# An antibody Fv against 4-carboxymuconolactone decarboxylase

An arginine on a helix of 4-carboxymuconolactone decarboxylase from Actinomycetes lay where three loops of the starting antibody fragment met. Arginine offers a binder two kinds of chemistry: a hydrocarbon stem to pack against and a positively charged tip to pair with. The structures and outcomes described here all came from computer models, and none was checked in the laboratory.

Target sequence: MTKLAWPGATPRLGPALTLRSKGNPHMTDNQSTGWTGGQNAFGDFAPGLVHYTDKVLFDEVWEREALSKRDRSLITISALTALGKMDQLQFHLAYARRNGVTDEELKEALLHLAFYSGWPNGMGATTVLKNIIENDA

Starting design: VH: EVTLKESGPALVKPTQTLTLTCTFSGFPLNTNVVAVGWIRQPPGKALEWLANIWGNDVKSYNPSLKNRLTISKDTSKNQVVLTMTNMDPVDTATYYCARLTITRIGVWGQGTMVTVSS VL: DIQMTQSPSSLSASVGDRVTITCLASEDINGHLAWYQQKPGKAPKLLIYAADKLGSGVPSRFSGSGSGTDYTLTISSLQPEDFATYYCQQDDFYSSTFGGGTKVEIK

The predicted pose of the binder on its target:
């Protein structure tokens, strides 16, 4: 394998009862398990960033039970909209739809955020959402 | 309307290189949230994933076939091309292309049958 | 490499029966699982994505459940048009693995 792996397991978050005993006895050390969004974006270009994105952010933080993936999506969209991060927002608007946020709820959320994050950010985010919805027919 | 259509030879001789083209319409292939993938199905057998290409040109390949596969796209023609080298009779299958998205996956072409024989 | 073990490989059932099909992943796939229906001579059609979300236009008698390594497709009241082969698919966007399929026959 040519990709950097994070040395040892990803940092453990939360209590010891959080799924450590659910290890996969058939797991290989290649990049075949869990979340792969970072791998899809960068391949071998940035193996450290890919590792933390896939193995920590998505495989661990997003899987913590205190907030649903739906709630985490709405929080993430809010931050990215306010910061004007349209490339990352494109992914996270699509991911929110996969996590059960409806198109009407997303339109309402972006309307709400326009009043708090500035109209250009709200309009930009709404344009990204429009393109996702129209292209995911 | 989203559509995908596979094209290529129906018959290939062993050792030759197979080139398949997926022509699609109804969506652009230019973002990190949309991909086109290739899947094959030998007669009477299960589906086998081959490769994906995303709109930002990130590619992935089935590890068992990685050395034989190349995937590329031409967004100006709405086409994705799969090349598979060193064809063998066990590669006889129906070959499908499909649109994949982060939101959901599952718009498939009708498939094209490729027979590998002398 | 994630392996998907699908069971049963085939089943026969009567119209109106509740049918369940099981898919086991060799490792935790975090709900990144889809179910497909394939009728003879046709391309597969998406039924369920993200383990439990119904695809567009799919009848509500189809449902998906499960987490971790264990996933289930349920048809609550089997209809004559449900004769098909059903596949599960692990899809982590980087790679994909299909189950071996379950052929459902209607008596």
């Amino acid at each position: 394998m040519t990709k950097l792996a994070w040395p040892g397991a990803t940092p453990r978050l939360g209590p010891a009862l959080t799924l450590r005993s659910k290890g996969n006895p058939h797991m290989t050390d290649n990049q075949s398990t869990g979340w792969t969004g970072g791998q899809n974006a960068f391949g071998d270009f940035a193996p450290g960033l890919v590792h933390y994105t896939d193995k920590v952010l998505f495989d661990e933080v997003w899987e913590r039970e205190a907030l649903s993936k739906r709630d985490r999506s709405l929080i993430t969209i809010s931050a990215l909209t306010a910061l004007g991060k349209m490339d990352q927002l494109q992914f996270h608007l699509a991911y929110a739809r996969r996590n059960g946020v409806t198109d009407e709820e997303l339109k309402e959320a972006l309307l709400h955020l326009a009043f708090y994050s500035g109209w250009p950010n709200g309009m930009g985010a709404t344009t990204v959402l429009k393109n996702i919805i129209e292209n995911d027919a | 309307e989203v559509t995908l259509k596979e094209s290529g030879p129906a018959l290939v001789k062993p050792t030759q290189t197979l080139t398949l083209t997926c022509t699609f319409s109804g969506f652009p292939l230019n973002t990190n949230v949309v991909a086109v993938g290739w899947i094959r199905q030998p007669p009477g057998k299960a589906l086998e994933w081959l490769a994906n290409i995303w709109g930002n040109d990130v590619k992935s390949y089935n590890p068992s076939l990685k050395n034989r596969l190349t995937i590329s796209k031409d967004t100006s023609k709405n086409q994705v091309v799969l090349t598979m080298t060193n064809m063998d009779p066990v590669d006889t299958a129906t070959y499908y292309c499909a649109r994949l998205t982060i939101t959901r996956i599952g718009v498939w072409g009708q498939g094209t049958m490729v027979t590998v024989s002398s | 490499d994630i392996q998907m073990t699908q069971s049963p490989s085939s089943l026969s059932a009567s119209v109106g029966d509740r049918v369940t099909i099981t898919c086991l992943a060799s490792e935790d796939i975090n709900g990144h699982l889809a179910w497909y229906q394939q009728k003879p001579g046709k391309a597969p059609k998406l039924l369920i994505y993200a383990a439990d979300k119904l695809g567009s236009g799919v009848p509500s008698r189809f449902s998906g459940s499960g987490s971790g390594t264990d996933y289930t497709l349920t048809i609550s009241s089997l209809q004559p048009e449900d004769f098909a082969t059903y596949y599960c698919q692990q899809d982590d966007f980087y790679s994909s693995t299909f189950g071996g399929g379950t052929k459902v026959e209607i008596k």

Numbering runs sequentially along each chain, without an antibody scheme. Binder residues carry the prefix VH or VL, and unprefixed residues belong to the target. The arginine was Arg98, and the starting binder also reached the neighbouring helix surface from Gln90 to Tyr95 and Asp136 near the target's C terminus.

## CDR-H3 and the light-chain loops

The first trial made VH T103Y in CDR-H3, replacing a threonine that hydrogen-bonded to Asp136 and the backbone of Ala94. With this mutation in place, the target was predicted to be engaged less well than by the starting design. The tyrosine could not be placed reliably. Its ring was probably too large for a spot where a short side chain linked two parts of the target.

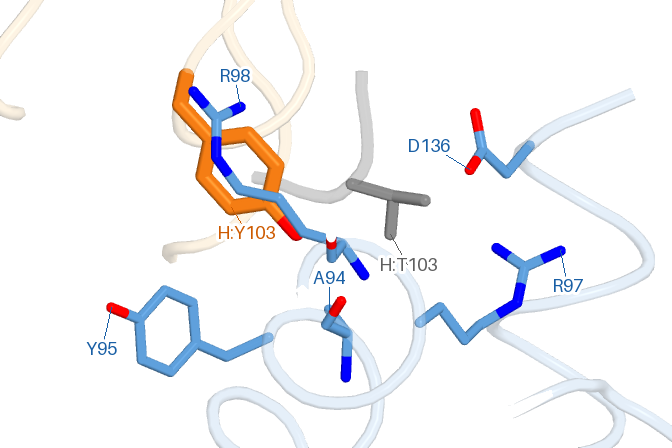
VH T103Y is overlaid on the earlier design's pose near target Ala94, Arg98 and Asp136, with the old side chain gray, the new one orange and target residues blue. In every panel, a dashed line is a polar contact in that particular model; a bond that most other predictions lack is treated as absent in the text.

The second trial made VH T101R/VL N30K. The threonine rested against Asp136, while the asparagine touched Glu63 and bonded through its backbone to Lys69. With the pair applied, the hold on the target was expected to remain about the same, and the starting design was kept. VH Arg101 formed a salt bridge and a hydrogen bond with Asp136, and VL Lys30 added contact with Asp59. However, the binder shifted, VH Arg99 lost its own bridge to Asp136, and VH Thr103 lost its bond to Ala94. Gains and losses may have cancelled.

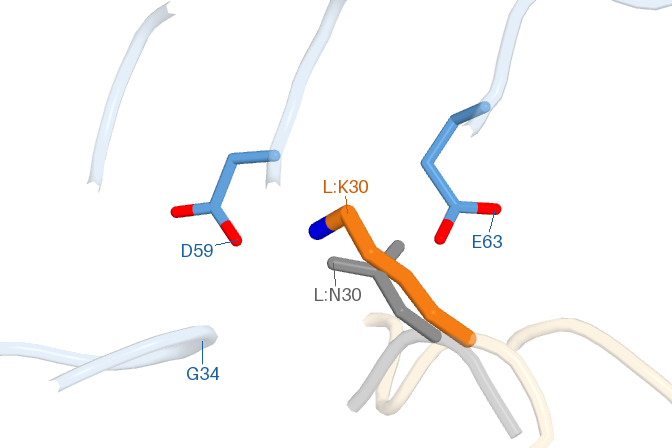
VL N30K is shown with target Gly34, Asp59 and Glu63.

The third trial, VL S95N, changed a CDR-L3 serine that had no lasting contact with the target. Computed binding after the mutation was about the same, and it was not retained. Although the pose moved, the asparagine found no steady partner either, which probably explained the indifference.

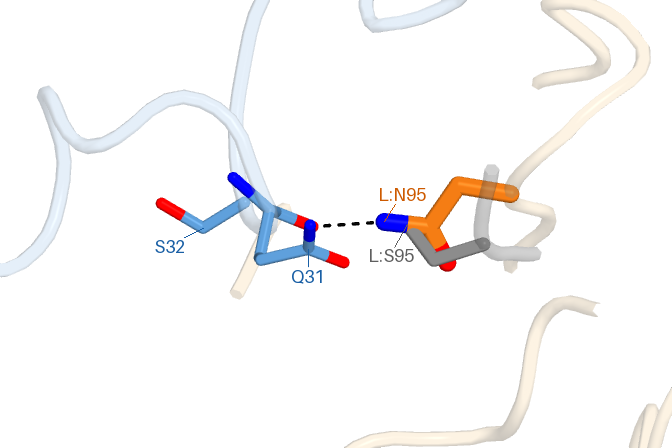
VL S95N is shown with target Gln31 and Ser32.

In the fourth trial, VL K53E reversed the charge of a CDR-L2 lysine lying against Arg98 and Asn99. Applied to this binder, it was predicted to be highly detrimental to binding. No dependable pose emerged, so contacts could not explain the loss. A nearby arginine was evidently not enough to make an acid suitable here.

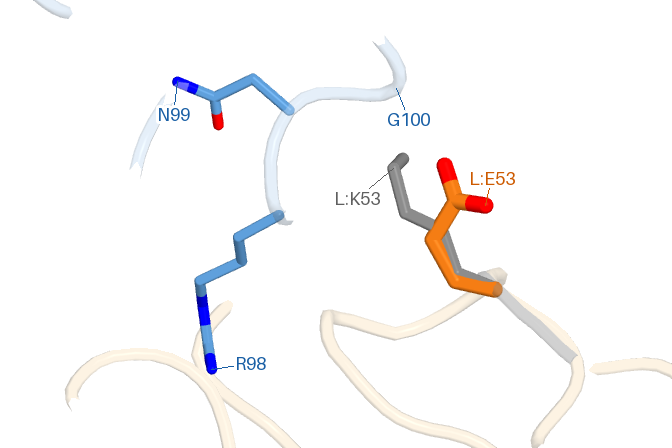
VL K53E is overlaid on the earlier design's pose beside target Arg98, Asn99 and Gly100.

## The helix face and its borders

The fifth trial made VH V33I/VL F93I. The CDR-H1 valine touched Gln90 and Ala94, and the CDR-L3 phenylalanine touched Trp35 and Arg98. With both isoleucines installed, the design was predicted to be a superior binder and became the running best. Both positions kept their partners, while VH Ile33 also reached Ile132 and VL Ile93 reached Tyr95. The binder resettled, bringing VH Ile102 and VL His32 against Arg98 but giving up some contacts, including the salt bridge from VH Arg99 to Asp136. Better nonpolar fit along the helix was a likely cause, though neither mutation could be credited alone.

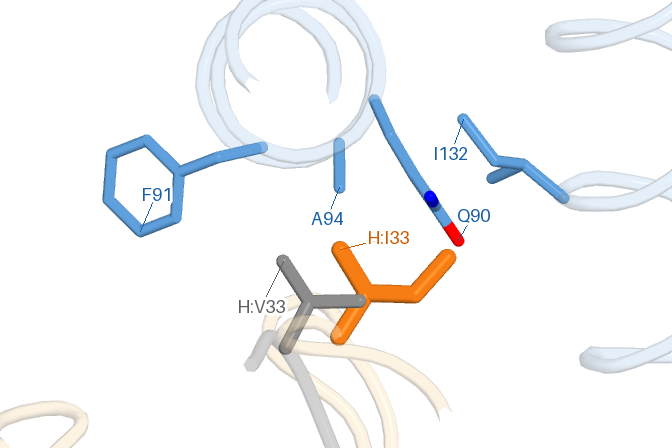
VH V33I is shown with target Gln90, Phe91, Ala94 and Ile132.

The sixth trial made VH T101K/VL D91Y. In the running best, the threonine touched and hydrogen-bonded to Asp136, and the aspartate held Arg98 by a salt bridge and a backbone hydrogen bond. With these mutations in place, modelled engagement of the target was far worse. Neither new residue could be positioned with confidence. Removing an acidic partner of Arg98 was a plausible cause, especially as an earlier variant had tolerated a positive charge at VH position 101, but the two effects were not separated.

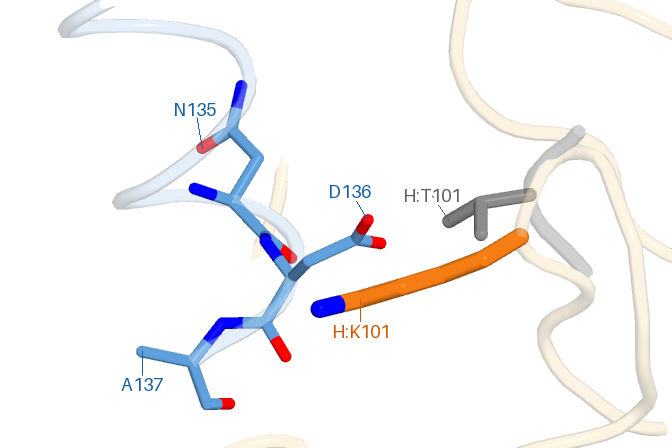
VH T101K is overlaid on the earlier design's pose near target Asn135, Asp136 and Ala137.

The seventh trial, VL G55Q, gave a side chain to a CDR-L2 glycine that made no steady target contact. With it applied, the hold on the target was expected to strengthen, and the mutation was carried forward. The glutamine only grazed Ala137, but VH Arg104 now packed against both Asp136 and Ala137. The benefit may therefore have been indirect, through better seating of CDR-H3 on the target's tail.

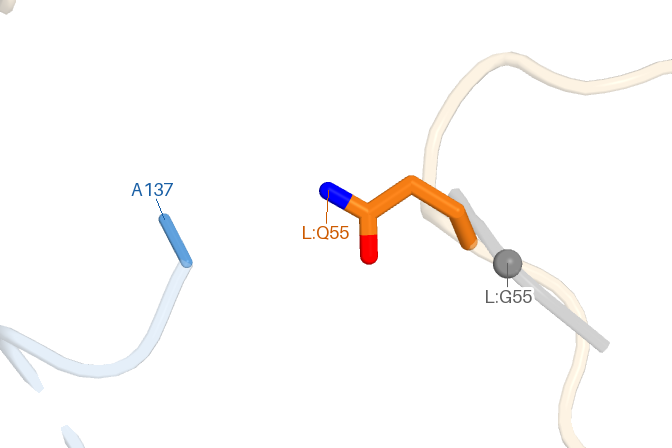
VL G55Q is shown with target Ala137.

The eighth trial, VL I93V, trimmed one carbon from the isoleucine that touched Trp35, Tyr95 and Arg98. Predicted binding after this change was weaker, so isoleucine stayed. Valine met the same three residues, and a shift in pose brought VH Thr103 against Arg98. The contacts gave no clear reason, although the smaller side chain may have filled the space less snugly.

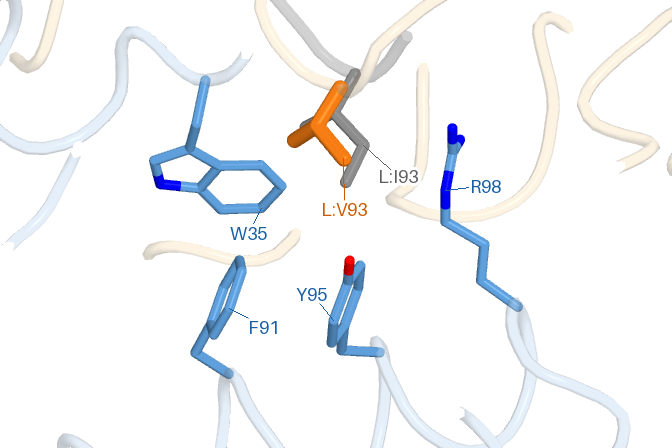
VL I93V is shown with target Trp35, Phe91, Tyr95 and Arg98.

The ninth trial made VH I105T/VL H32L. The CDR-H3 isoleucine had no stable target contact, whereas the CDR-L1 histidine leaned on Arg98. Applied to the running best, the pair was predicted to be detrimental and was dropped. VL Leu32 still touched Arg98 and VL Ile93 gained Phe91, but VL Asp91 lost its salt bridge to Arg98. That uncompensated charge pairing may have mattered more than the added packing, and either mutation could have been responsible.

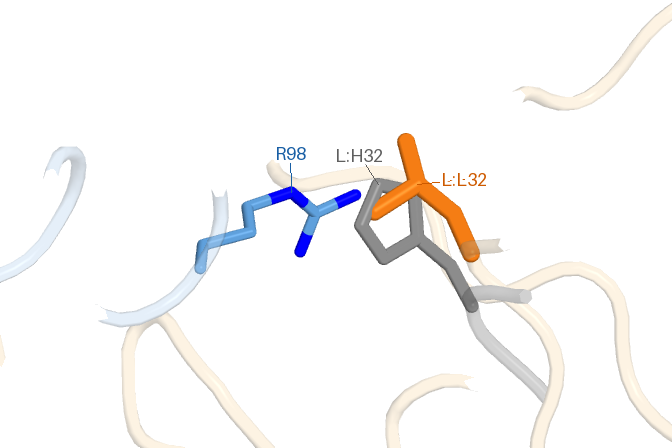
VL H32L is shown with target Arg98.

## CDR-L1 and the target's C-terminal tail

The tenth trial, VL E27H, replaced a CDR-L1 glutamate that at this stage had no regular partner on the target. With histidine installed, the design was modelled as a roughly equivalent binder, and the running best stood. The histidine reached Thr33, but the pose moved and VH Arg104 lost its packing on Asp136. One contact had apparently been traded for another.

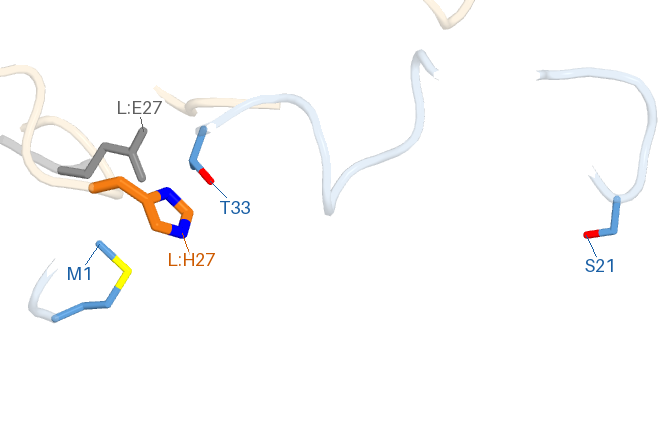
VL E27H is shown with target Met1, Ser21 and Thr33.

The eleventh trial made VH R104Y. This arginine lay against Asp136 and Ala137 and formed a salt bridge with the aspartate, while also sitting near the like charge of Arg97. With tyrosine in place, the target was predicted to be engaged far less well than by the running best. The ring scarcely reached Asp136, and VH Thr101 and VH Thr103 both lost their hydrogen bonds to it. The arginine thus seemed to organize a polar network worth more than any relief from repulsion.

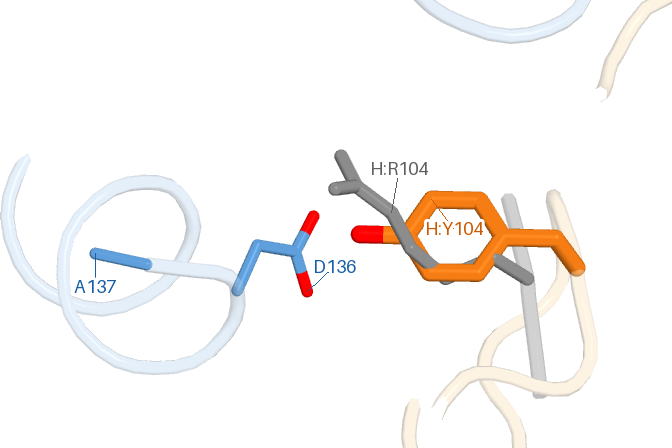
VH R104Y is shown with target Asp136 and Ala137.

The twelfth trial, VL H32Y, exchanged the histidine resting on Arg98 for a larger ring. With it applied, the grip on the target was expected to persist essentially unchanged, and histidine was kept. Tyrosine preserved the packing and added a hydrogen bond to Asn99. Such a bond may bring little when it merely replaces bonds to water.

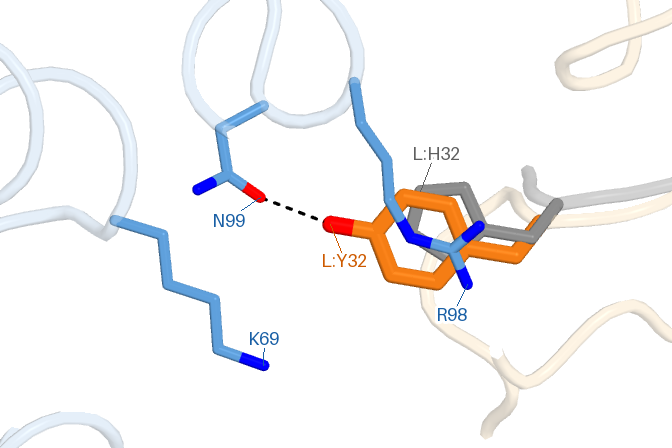
VL H32Y is shown with target Lys69, Arg98 and Asn99.

## The heavy-chain loops and the surroundings of Arg98

The thirteenth trial, VH L100R, put a charge in place of a CDR-H3 leucine with no persistent target contact. Computed binding after the mutation was stronger, and the variant became the running best. The new arginine lay near Arg98, which by itself should be unfavourable. The pose shifted, however, and the salt bridge to Arg98 passed from VL Asp91 to VL Asp92. The rearrangement may have supplied the gain, which the new residue's own contacts did not explain.

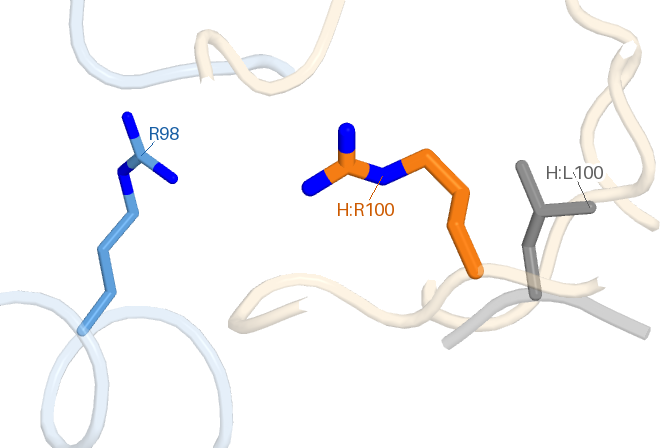
VH L100R is shown with target Arg98.

The fourteenth trial, VH R104P, replaced the arginine that paired with Asp136 and touched Ala137. Applied to this binder, it was predicted to be severely detrimental. Proline only brushed Arg98, and in the altered pose VH Thr101 lost its hydrogen bond to Asp136, while VH Asn32 lost those to Asp87 and Gln90. As with tyrosine, loss of the long cationic side chain was the likely cause, perhaps compounded by proline's constraint on the backbone.

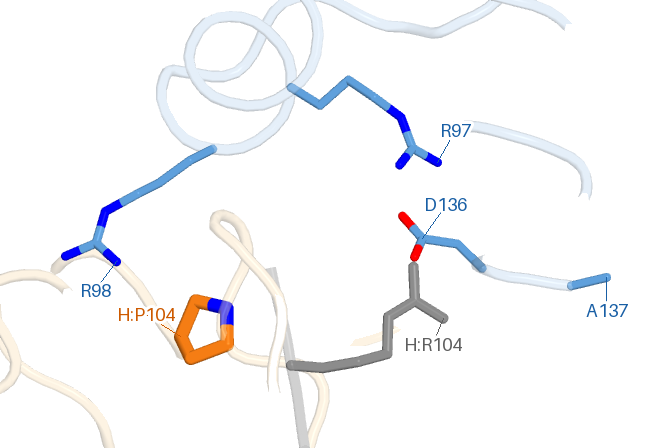
VH R104P is shown with target Arg97, Arg98, Asp136 and Ala137.

The fifteenth trial made VH I102T/VL Q55Y. The isoleucine packed against Phe91, Ala94 and Arg98 and bonded to Arg98 through its backbone, while the glutamine just reached Ala137. With both mutations installed, the design was predicted to be a greatly inferior binder. Threonine kept the backbone bond but packed only on Ala94, and tyrosine remained marginal at Ala137. As the binder moved, VH Asn32 lost its hydrogen bonds and VH Arg104 left Ala137. Reduced nonpolar cover on the helix probably contributed, though the mutations were not tested separately.

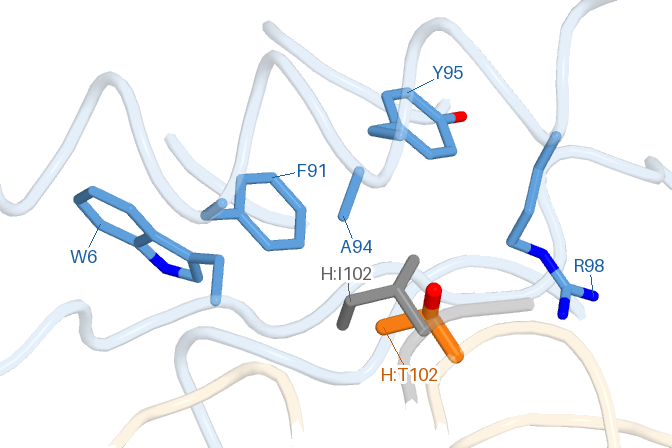
VH I102T is shown with target Phe91, Ala94, Tyr95 and Arg98.

The sixteenth trial, VH I102Y, changed only that isoleucine on Phe91, Ala94 and Arg98. With tyrosine in place, the target was engaged less well in the model than by the running best. The ring kept all three partners, but the binder shifted. Despite new contacts with Asn40 and Asn131, CDR-H1 lost the packing of VH Thr31 on Gln90 and VH Ile33 on Ala94, and the bond from VH Asn32 to Asp87. The extra bulk may have levered this neighbouring loop out of position.

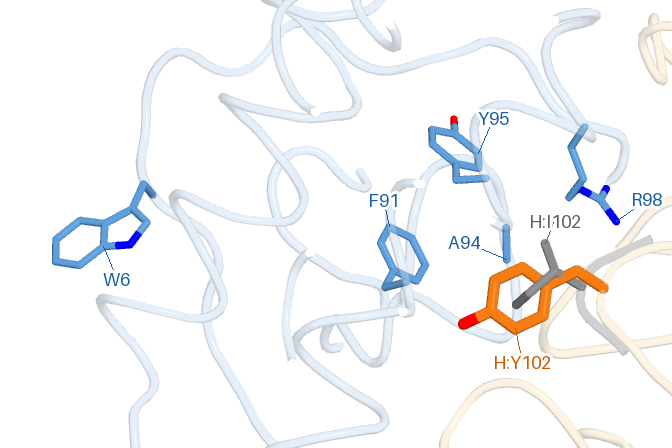
VH I102Y is shown with target Trp6, Phe91, Ala94 and Arg98.

The seventeenth trial made VH V58Y/VL H32W, enlarging a CDR-H2 valine on Asn40 and Ala41 and the histidine on Arg98. With the pair applied, the hold on the target was expected to weaken sharply. Tyrosine retained only Asn40, while tryptophan packed on Arg98 and bonded to its backbone. The pose changed, breaking the bridge from VL Asp92 to Arg98 and the bond from VH Asn32 to Gln90. One or both rings were probably too bulky for the existing fit.

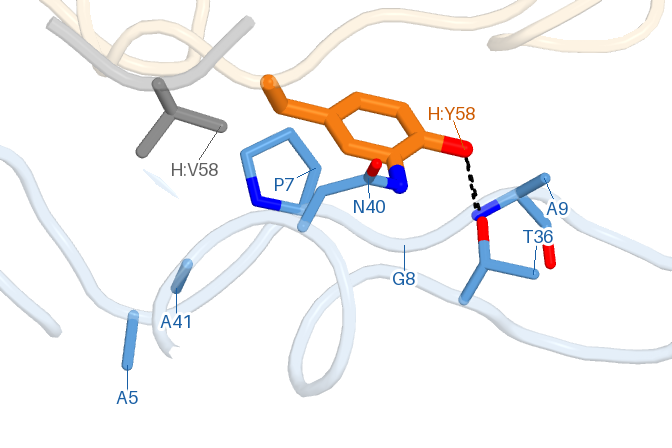
VH V58Y is shown with target Pro7, Thr36, Asn40 and Ala41.

## The interface as a whole

The best design came from the thirteenth trial and carried VH V33I/L100R and VL G55Q/F93I. It was predicted to bind far better than the starting design, with moderate confidence in the modelled interface.

Final design: VH: EVTLKESGPALVKPTQTLTLTCTFSGFPLNTNIVAVGWIRQPPGKALEWLANIWGNDVKSYNPSLKNRLTISKDTSKNQVVLTMTNMDPVDTATYYCARRTITRIGVWGQGTMVTVSS VL: DIQMTQSPSSLSASVGDRVTITCLASEDINGHLAWYQQKPGKAPKLLIYAADKLQSGVPSRFSGSGSGTDYTLTISSLQPEDFATYYCQQDDIYSSTFGGGTKVEIK

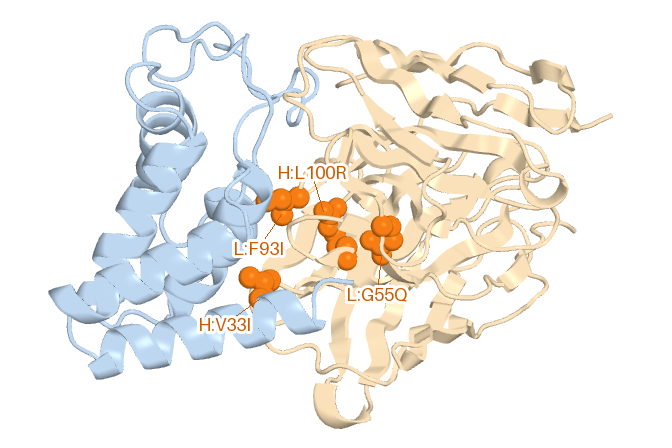
The final complex is shown with the target pale blue, the binder pale orange and the side chains that differ from the start as orange spheres.

Along the target's helix, the predictions favoured medium-sized, branched nonpolar side chains. Isoleucine outperformed tyrosine at VH position 102 and valine at VL position 93, and VH Ile33 belonged to a beneficial pair. Around Arg98, they favoured packing together with an acidic partner in CDR-L3, either VL Asp91 or VL Asp92. Histidine and tyrosine served about equally at VL position 32. At the tail, they favoured VH Arg104 paired with Asp136, supported by the small hydroxyl side chains of VH Thr101 and VH Thr103. VL Gln55 and VH Arg100 helped with little direct contact, apparently by adjusting other residues.

The predictions argued against large rings at VH positions 102 to 104, proline in place of VH Arg104, glutamate in place of VL Lys53, and changes that left Arg98 without a salt bridge. A new contact was no guarantee of stronger predicted binding, and had to be weighed against what it disturbed around Arg98 and Asp136.